The target is 2-amino-4-hydroxy-6-hydroxymethyldihydropteridine pyrophosphokinase from a Verrucomicrobiales bacterium.

Target sequence: MSVYISLGSNLGDSVFTLERAFVELQKLSVRPVQKSSLWRSTPVDCPPGSPDFVNAAASLEPLQEETPESLIIKLQALEDKFGRIPKEVLNEPRPLDLDIIAFGEEIRETTQLTLPHPRWYQRQFVLEPLSEIAPEAILPGQTLPVIQLLSELDAKEDLARL

Starting nanobody binder, numbered sequentially along the chain: QVQLQESGGGLVQPGGSLRLSCTASESLLDFLEMGWYRQISGKERELVARINLFLGVTDYSDSVKGRFTITRDNTKNTVYLQMNSLKRGDTAVYYCNAEPFEIDDDEDIWGQGTQVTVSS

A model of the two together, with the target as the first chain:
């Protein structure tokens, strides 16, 4: 089964951070991780002057006995590793965001985890990278493949491949 | 085995400048932080400057703030220390240090050191 992960970074050296994140995600996969290109996106619903994001998507095949709950803990630990900041004044941008878009056919609606990730199908910065690695995938809650969802997306974003 | 190669040390007059380089034998992706420490004769090794390779956050000892600048070139696997307005008190052996990305039991990696001598 496939697990799809959305990656984002808008603090520090975002390209370098996402490159390392892919190396770490490979440790969580029994097969080679499929990686999208890196994409620069304009922040949505953020204060003026917010830095651009670099976004990507990954597809992995989870380790034996991995669950959505065990995986999210590992992803949060990885996010924390990149977030070692000497002062507590930083509270907006994050060096790395990792979100589970979908975990096979699993559905969650708990306070700890919502799967598939909310509104993933409405965001060009999710759909564009995901369409590079899984254009024909039909994820839980959708009737259309990723590439079709992208083609029907109404909103324009300032998104550029790196 | 990871190796760090320092260069750029030497003899300079007070007020002069030097640029130290530290080239890693592996990609900088393998490290969380890199930096420079120095050992003044008769003293313990002390931090000079360091940089988090992902966040880009830098940290400088008070004695060098405003005079030294740490930078890096990811494509050359190299970290630099630009040392301006050098003082006789900056005379020391300068060591490159790299902290591995993996938190587990790996120890920091050190270079062999390069001598900086500030003398008229």
């Amino acid at each position: 089964m496939s697990v799809y992960i959305s990656l984002g970074s808008n603090l520090g050296d975002s390209v370098f951070t996402l490159e390392r994140a892919f190396v770490e995600l490979q440790k969580l996969s029994v097969r080679p991780v499929q990686k999208s290109s890196l994409w620069r996106s304009t922040p949505v619903d953020c204060p003026p002057g917010s830095p651009d994001f670099v976004n990507a998507a990954a597809s992995l095949e989870p380790l034996q006995e991995e669950t959505p709950e065990s995986l999210i803990i590992k992803l949060q630990a990885l996010e924390d590793k990149f977030g070692r900041i000497p002062k507590e004044v930083l509270n907006e941008p994050r060096p790395l965001d990792l979100d589970i878009i979908a975990f096979g056919e699993e559905i969650r609606e708990t306070t700890q985890l919502t799967l598939p990730h909310p509104r993933w199908y409405q965001r060009q910065f999710v759909l564009e990278p995901l369409s590079e690695i899984a254009p024909e995938a039909i994820l839980p809650g959708q009737t259309l493949p990723v590439i079709q969802l992208l083609s029907e997306l109404d909103a324009k974003e300032d998104l550029a491949r790196l | 085995q990871v190796q760090l190669q320092e260069s750029g040390g030497g003899l300079v007059q007070p007020g002069g400048s030097l640029r130290l380089s530290c080239t890693a034998s592996e990609s900088l992706l393998d490290f969380l932080e890199m930096g420079w420490y120095r050992q003044i004769s008769g003293k313990e090794r002390e931090l000079v400057a360091r940089i988090n390779l992902f966040l880009g956050v830098t940290d400088y000892s008070d004695s060098v703030k405003g005079r030294f600048t740490i930078t890096r070139d990811n494509t050359k696997n190299t970290v630099y220390l630009q040392m301006n307005s050098l003082k006789r008190g900056d005379t020391a052996v300068y060591y490159c240090n790299a902290e591995p990305f993996e938190i587990d039991d790996d120890e920091d990696i050190w270079g062999q050191g390069t001598q900086v001598t500030v003398s008229s």

Every structure and binding effect described here is computed rather than measured.

## Trial 1: positions 30 and 54

In what direction, if any, do the binder mutations Asp30 to Val and Phe54 to Leu move predicted binding? Sharply downward, with no reliable pose. In the starting design, Asp30 in CDR1 forms a salt bridge with the target's Arg20, while Phe54 in CDR2 packs against target Phe16, Thr17, Arg20 and Phe82. Losing the charge, the ring or both could be responsible.

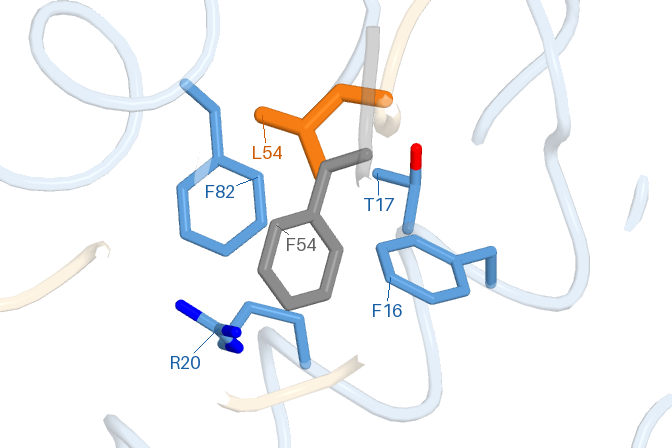
Phe54 to Leu, with the old side chain gray, the new one orange, and target Phe16, Thr17, Arg20 and Phe82 blue. Only one of the repeated predictions is pictured each time, with dashes for its possible hydrogen bonds; the text counts only contacts that most of the models share.

## Trial 2: position 54

Does Phe54 to Ile alone hold the target more firmly than the starting design does? No, the prediction is far weaker, and the pose uncertain. Besides packing, Phe54 makes a backbone-to-backbone hydrogen bond with target Asp13. Isoleucine is also hydrophobic, so the site probably depends on phenylalanine's particular shape.

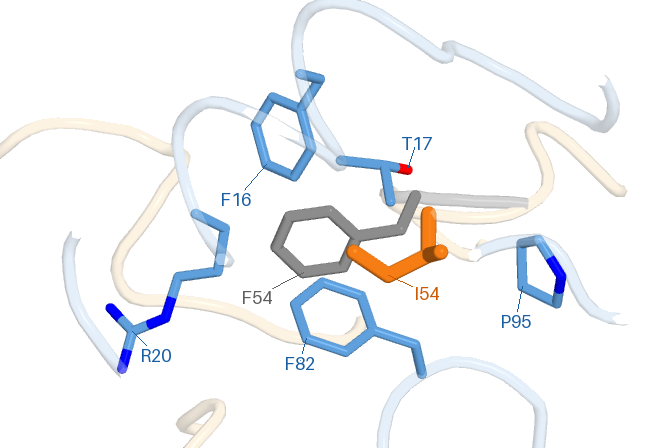
Phe54 to Ile, near target Phe16, Thr17, Arg20 and Phe82.

## Trial 3: positions 52 and 102

Were the binder to carry Asn52 to His and Glu102 to Asp, how would it fare? It is predicted to bind better, and becomes the best design so far. In CDR2, Asn52 has no stable contact, whereas histidine hydrogen-bonds to the backbone of target Phe82 and Arg84. In CDR3, the shorter Asp102 trades a salt bridge with target Arg20 for one with Lys81, keeps another with Lys27, and stays near the like-charged Glu24.

Binder Leu55 also gains packing against target Gly83 and Pro93, though binder Arg50 approaches the target's positive Lys87. Both mutations carry forward, and their contributions cannot be separated.

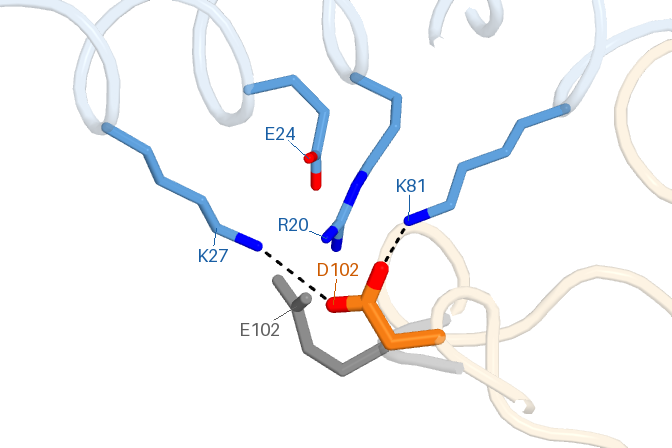
Glu102 to Asp, near target Arg20, Glu24, Lys27 and Lys81.

## Trial 4: positions 29 and 101

What do Leu29 to Phe and Phe101 to Val do to the complex? They weaken it greatly in the prediction, leaving no dependable pose. Leu29 in CDR1 rests against target Phe16, Glu19 and Arg20, and Phe101 in CDR3 against Arg20, Glu24, Leu78, Lys81 and Phe82. Crowding at the first site or a gap at the second might explain the loss.

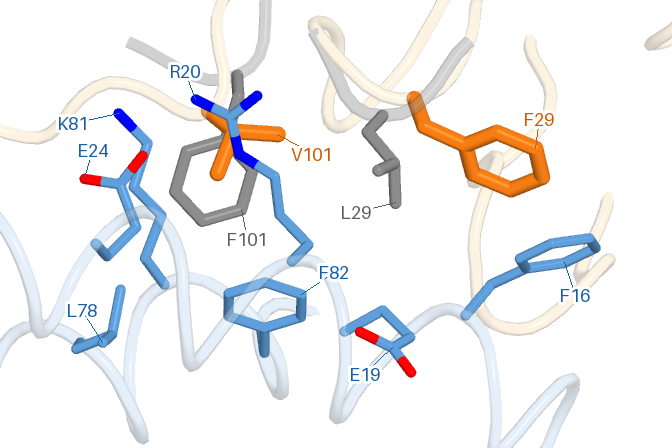
Leu29 to Phe and Phe101 to Val, near target Phe16, Arg20, Leu78 and Phe82.

## Trial 5: positions 29 and 55

Would Leu29 to Val and Leu55 to Val bind any differently from the best design so far? Yes, much more weakly, as modelled. Val29 loses target Glu19 and the backbone hydrogen bond to Arg20. In CDR2, Val55 keeps target Leu11, Ile85 and Pro95 but loses Gly83 and Pro93. Binder His52 gains contact with target Ile85 but loses its bond to Arg84. Shorter side chains may loosen the fit, though neither mutation is tested alone.

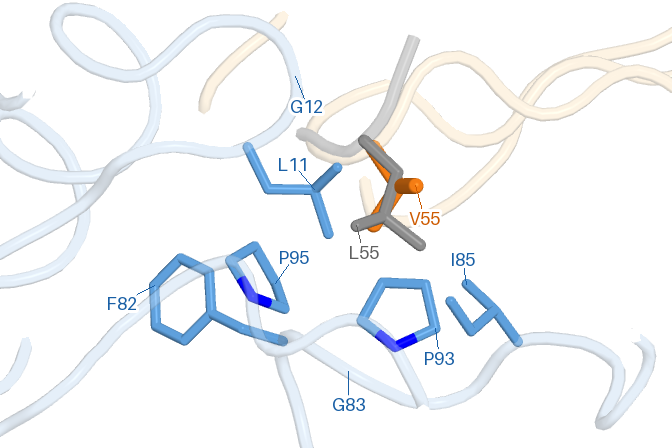
Leu55 to Val, near target Leu11, Gly83, Ile85, Pro93 and Pro95.

## Trial 6: positions 53 and 54

Is the binder worse after Leu53 to Ile and Phe54 to His? Yes, it is predicted to bind far worse, and cannot be placed confidently. Leu53 only grazes target Asp13 and Phe16, so the smaller, more polar ring at the closely packed position 54 is the likelier cause.

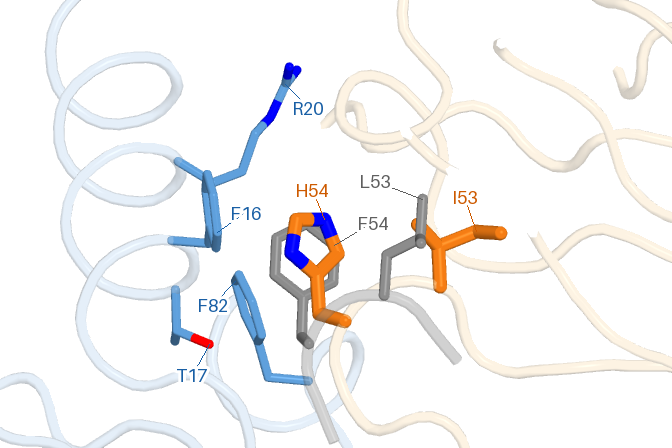
Leu53 to Ile and Phe54 to His, near target Phe16, Thr17, Arg20 and Phe82.

## Trial 7: position 103

Which way, if any, does Ile103 to Leu move predicted binding? It stays about level, and isoleucine is kept. Both isomers lie against target Arg84 from this CDR3 position, suggesting that their branching matters little.

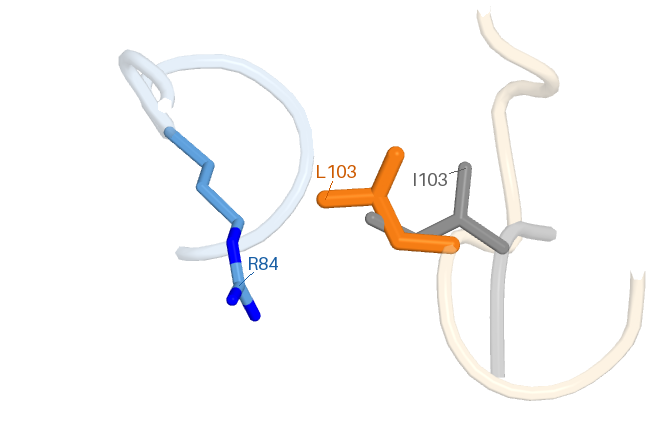
Ile103 to Leu, beside target Arg84.

## Trial 8: positions 52 and 101

Do His52 to Gln and Phe101 to Asp hold the target more firmly than the best design so far? No, far less firmly in the model, with no trustworthy pose. Glutamine may miss histidine's hydrogen bonds to the target backbone, while aspartate would put a charge where a ring meets target Leu78 and Phe82, near the acidic Glu24. Either could hurt.

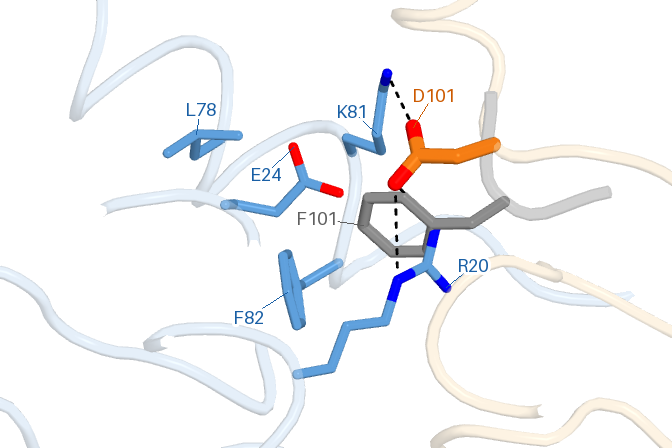
Phe101 to Asp, near target Arg20, Glu24, Leu78, Lys81 and Phe82.

## Trial 9: position 101

How would the binder fare with Phe101 to Tyr? Worse than the best design so far, by prediction. Tyrosine retains target Arg20, Glu24, Lys81 and Phe82 but loses Leu78. Its hydroxyl may be poorly suited to the nonpolar part of this site.

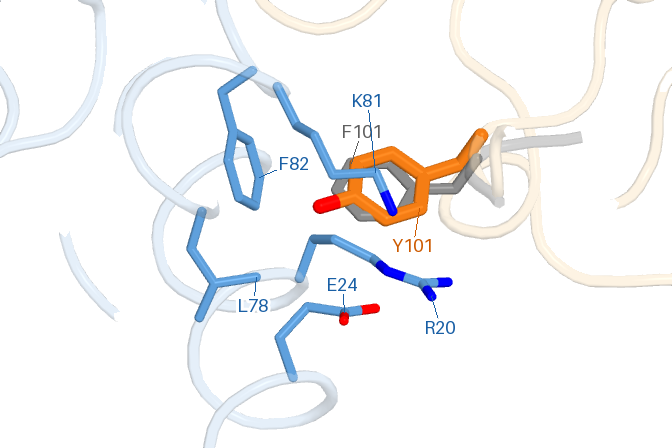
Phe101 to Tyr, near target Arg20, Glu24, Leu78, Lys81 and Phe82.

## Trial 10: position 101

What does Phe101 to Gln do to the complex's computed strength? It weakens it severely, and no convincing pose emerges. A flexible, polar side chain probably cannot replace the ring against target Leu78 and Phe82. Tyrosine's milder penalty fits that reading.

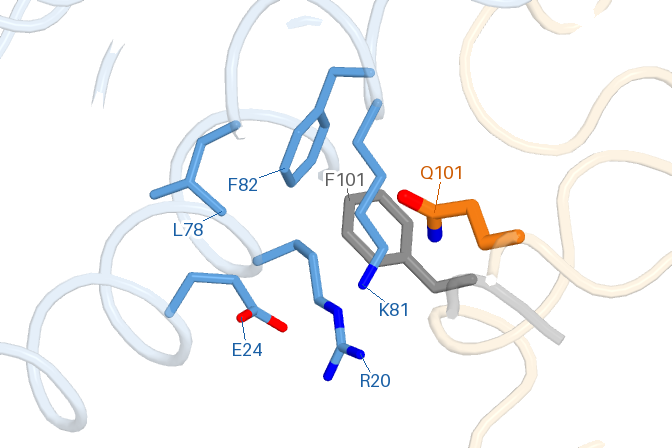
Phe101 to Gln, near target Arg20, Glu24, Leu78, Lys81 and Phe82.

## Trial 11: position 56

Would Gly56 to Leu leave the binder binding any differently? Yes, more strongly in the prediction, making this the best design so far. Glycine at this CDR2 position has no lasting contact, but leucine reaches the target loop at Gly12 and Asp13. The binder's framework Arg72 also adds packing against Asp13. Covering unused surface probably explains the gain, and Leu56 carries forward.

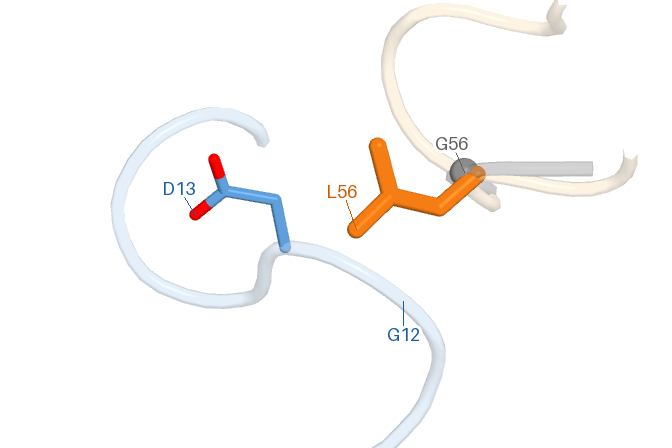
Gly56 to Leu, beside target Gly12 and Asp13.

## Trial 12: position 102

Is the binder worse after Asp102 to Tyr? Yes, predicted binding falls. Tyrosine hydrogen-bonds to target Glu24 and packs against it and Lys81, but gives up the salt bridges to Lys27 and Lys81. Those charge pairs appear to be worth more than the new contacts and the relief from Glu24's repulsion.

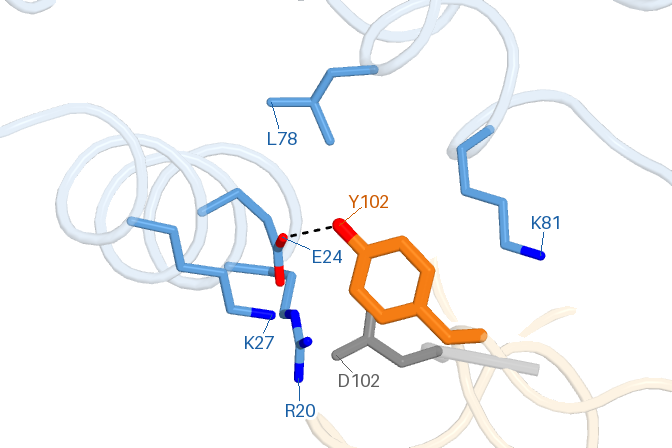
Asp102 to Tyr, near target Glu24, Lys27 and Lys81.

## Trial 13: position 32

In what direction, if any, does Leu32 to Phe move predicted binding? Downward. Both side chains at this CDR1 position lie against target Arg84, and binder Phe101 even gains a backbone hydrogen bond to target Lys81. The contacts do not explain the decline.

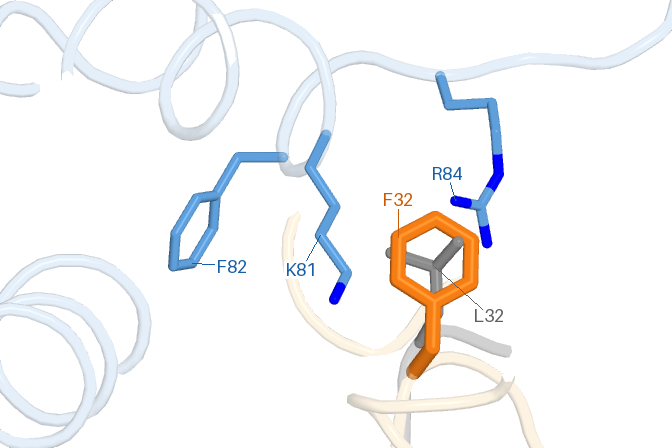
Leu32 to Phe, near target Lys81, Phe82 and Arg84.

## Trial 14: positions 28 and 54

Do Leu28 to Phe and Phe54 to Trp give a firmer hold than the best design so far? No, the modelled hold is much weaker. In CDR1, Phe28 packs against target Phe16, which leucine only brushes, and Trp54 keeps phenylalanine's contacts. However, binder His52 loses its bond to target Phe82, and binder Leu56 loses target Gly12. Extra bulk at either position may displace these residues.

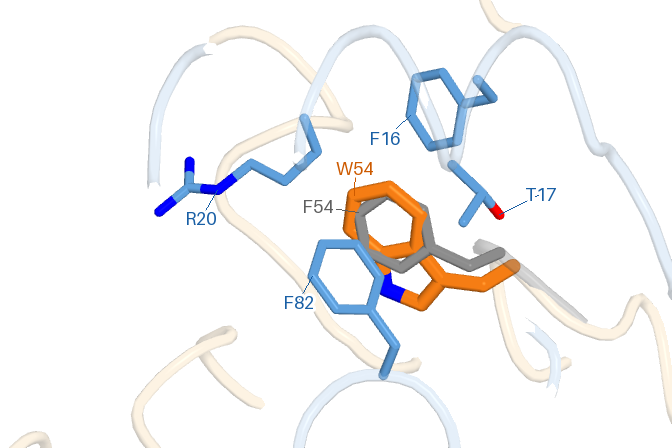
Phe54 to Trp, near target Phe16, Thr17, Arg20 and Phe82.

## Trial 15: position 55

Were the binder to carry Leu55 to Gln, how would it fare? It is predicted to be on par with the best design so far, which keeps leucine. Glutamine gives up packing against target Leu11, Gly83, Ile85 and Pro93, retains Pro95, and hydrogen-bonds to the backbone of Pro93. Binder Arg50 also no longer sits close to target Lys87. The new bond and reduced repulsion may offset the lost packing.

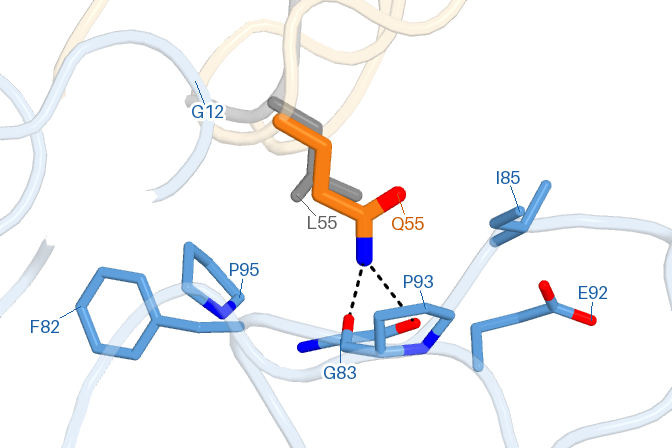
Leu55 to Gln, near target Gly83, Ile85, Pro93 and Pro95.

## Trial 16: positions 28 and 54

What do Leu28 to Arg and Phe54 to Arg do to the complex? They are computed to weaken it drastically, leaving its pose unresolved. Position 28 has little contact to lose. Arg54 is the stronger suspect, since it would bring a positive charge between target Phe16 and Phe82, beside Arg20.

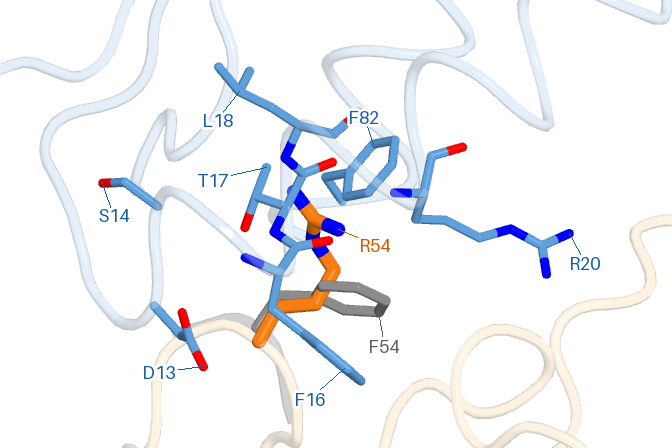
Phe54 to Arg, laid onto the earlier design's pose, near target Phe16, Arg20 and Phe82.

## Trial 17: positions 30 and 103

Would Asp30 to Asn and Ile103 to Leu bind any differently from the best design so far? Essentially no differently, as predicted, and neither is kept. Asn30 replaces the salt bridge to target Arg20 with a hydrogen bond, so charge appears dispensable here. Binder Leu103 and Leu32 both lose contact with target Arg84, at little apparent cost.

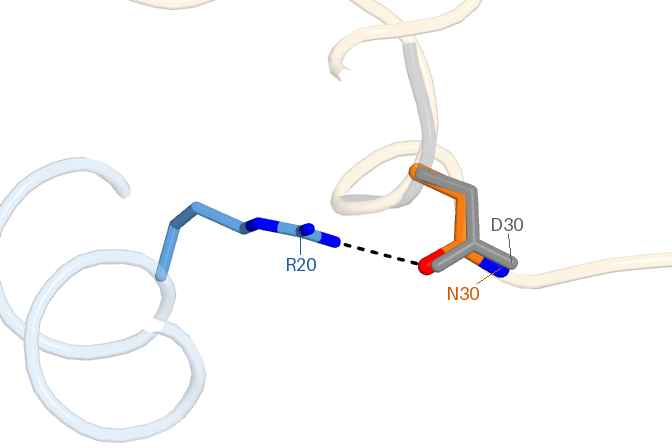
Asp30 to Asn, beside target Arg20.

## What the target wants

The best design overall comes from trial 11 and carries Asn52 to His, Glu102 to Asp and Gly56 to Leu. It has a confidently modelled interface and is predicted to bind far better than the start.

Final sequence: QVQLQESGGGLVQPGGSLRLSCTASESLLDFLEMGWYRQISGKERELVARIHLFLLVTDYSDSVKGRFTITRDNTKNTVYLQMNSLKRGDTAVYYCNAEPFDIDDDEDIWGQGTQVTVSS

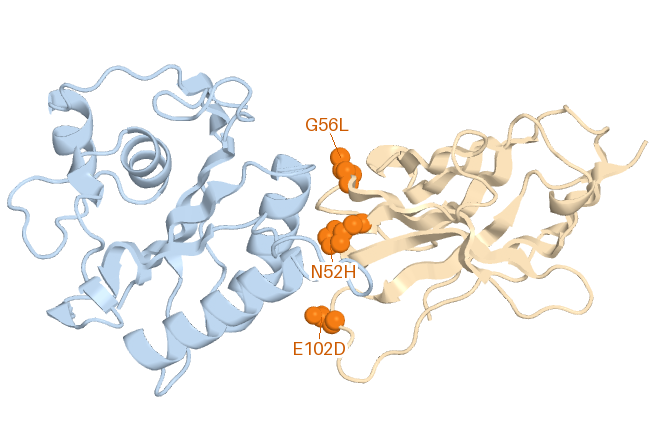
The final complex, with the target pale blue, the binder pale orange, and side chains that differ from the start as orange spheres.

The predictions favor phenylalanine at binder positions 54 and 101, both against target Arg20 and Phe82. Every design replacing either fares worse, although only Ile54, Tyr101 and Gln101 are tested alone. Around these anchors, they favor Leu56 over the target's Gly12 and Asp13, and the pairing of His52, bonded to target backbone, with an acidic Asp102 between target Lys27 and Lys81.

Binder position 30 accepts aspartate or asparagine as a partner for target Arg20, position 55 accepts leucine or glutamine, and position 103 accepts isoleucine or leucine. Leu29 seems worth keeping, though it is only changed in combination. The predictions argue against aromatic replacements at 32 and 102, and above all against changing the shape or polarity of the two phenylalanines.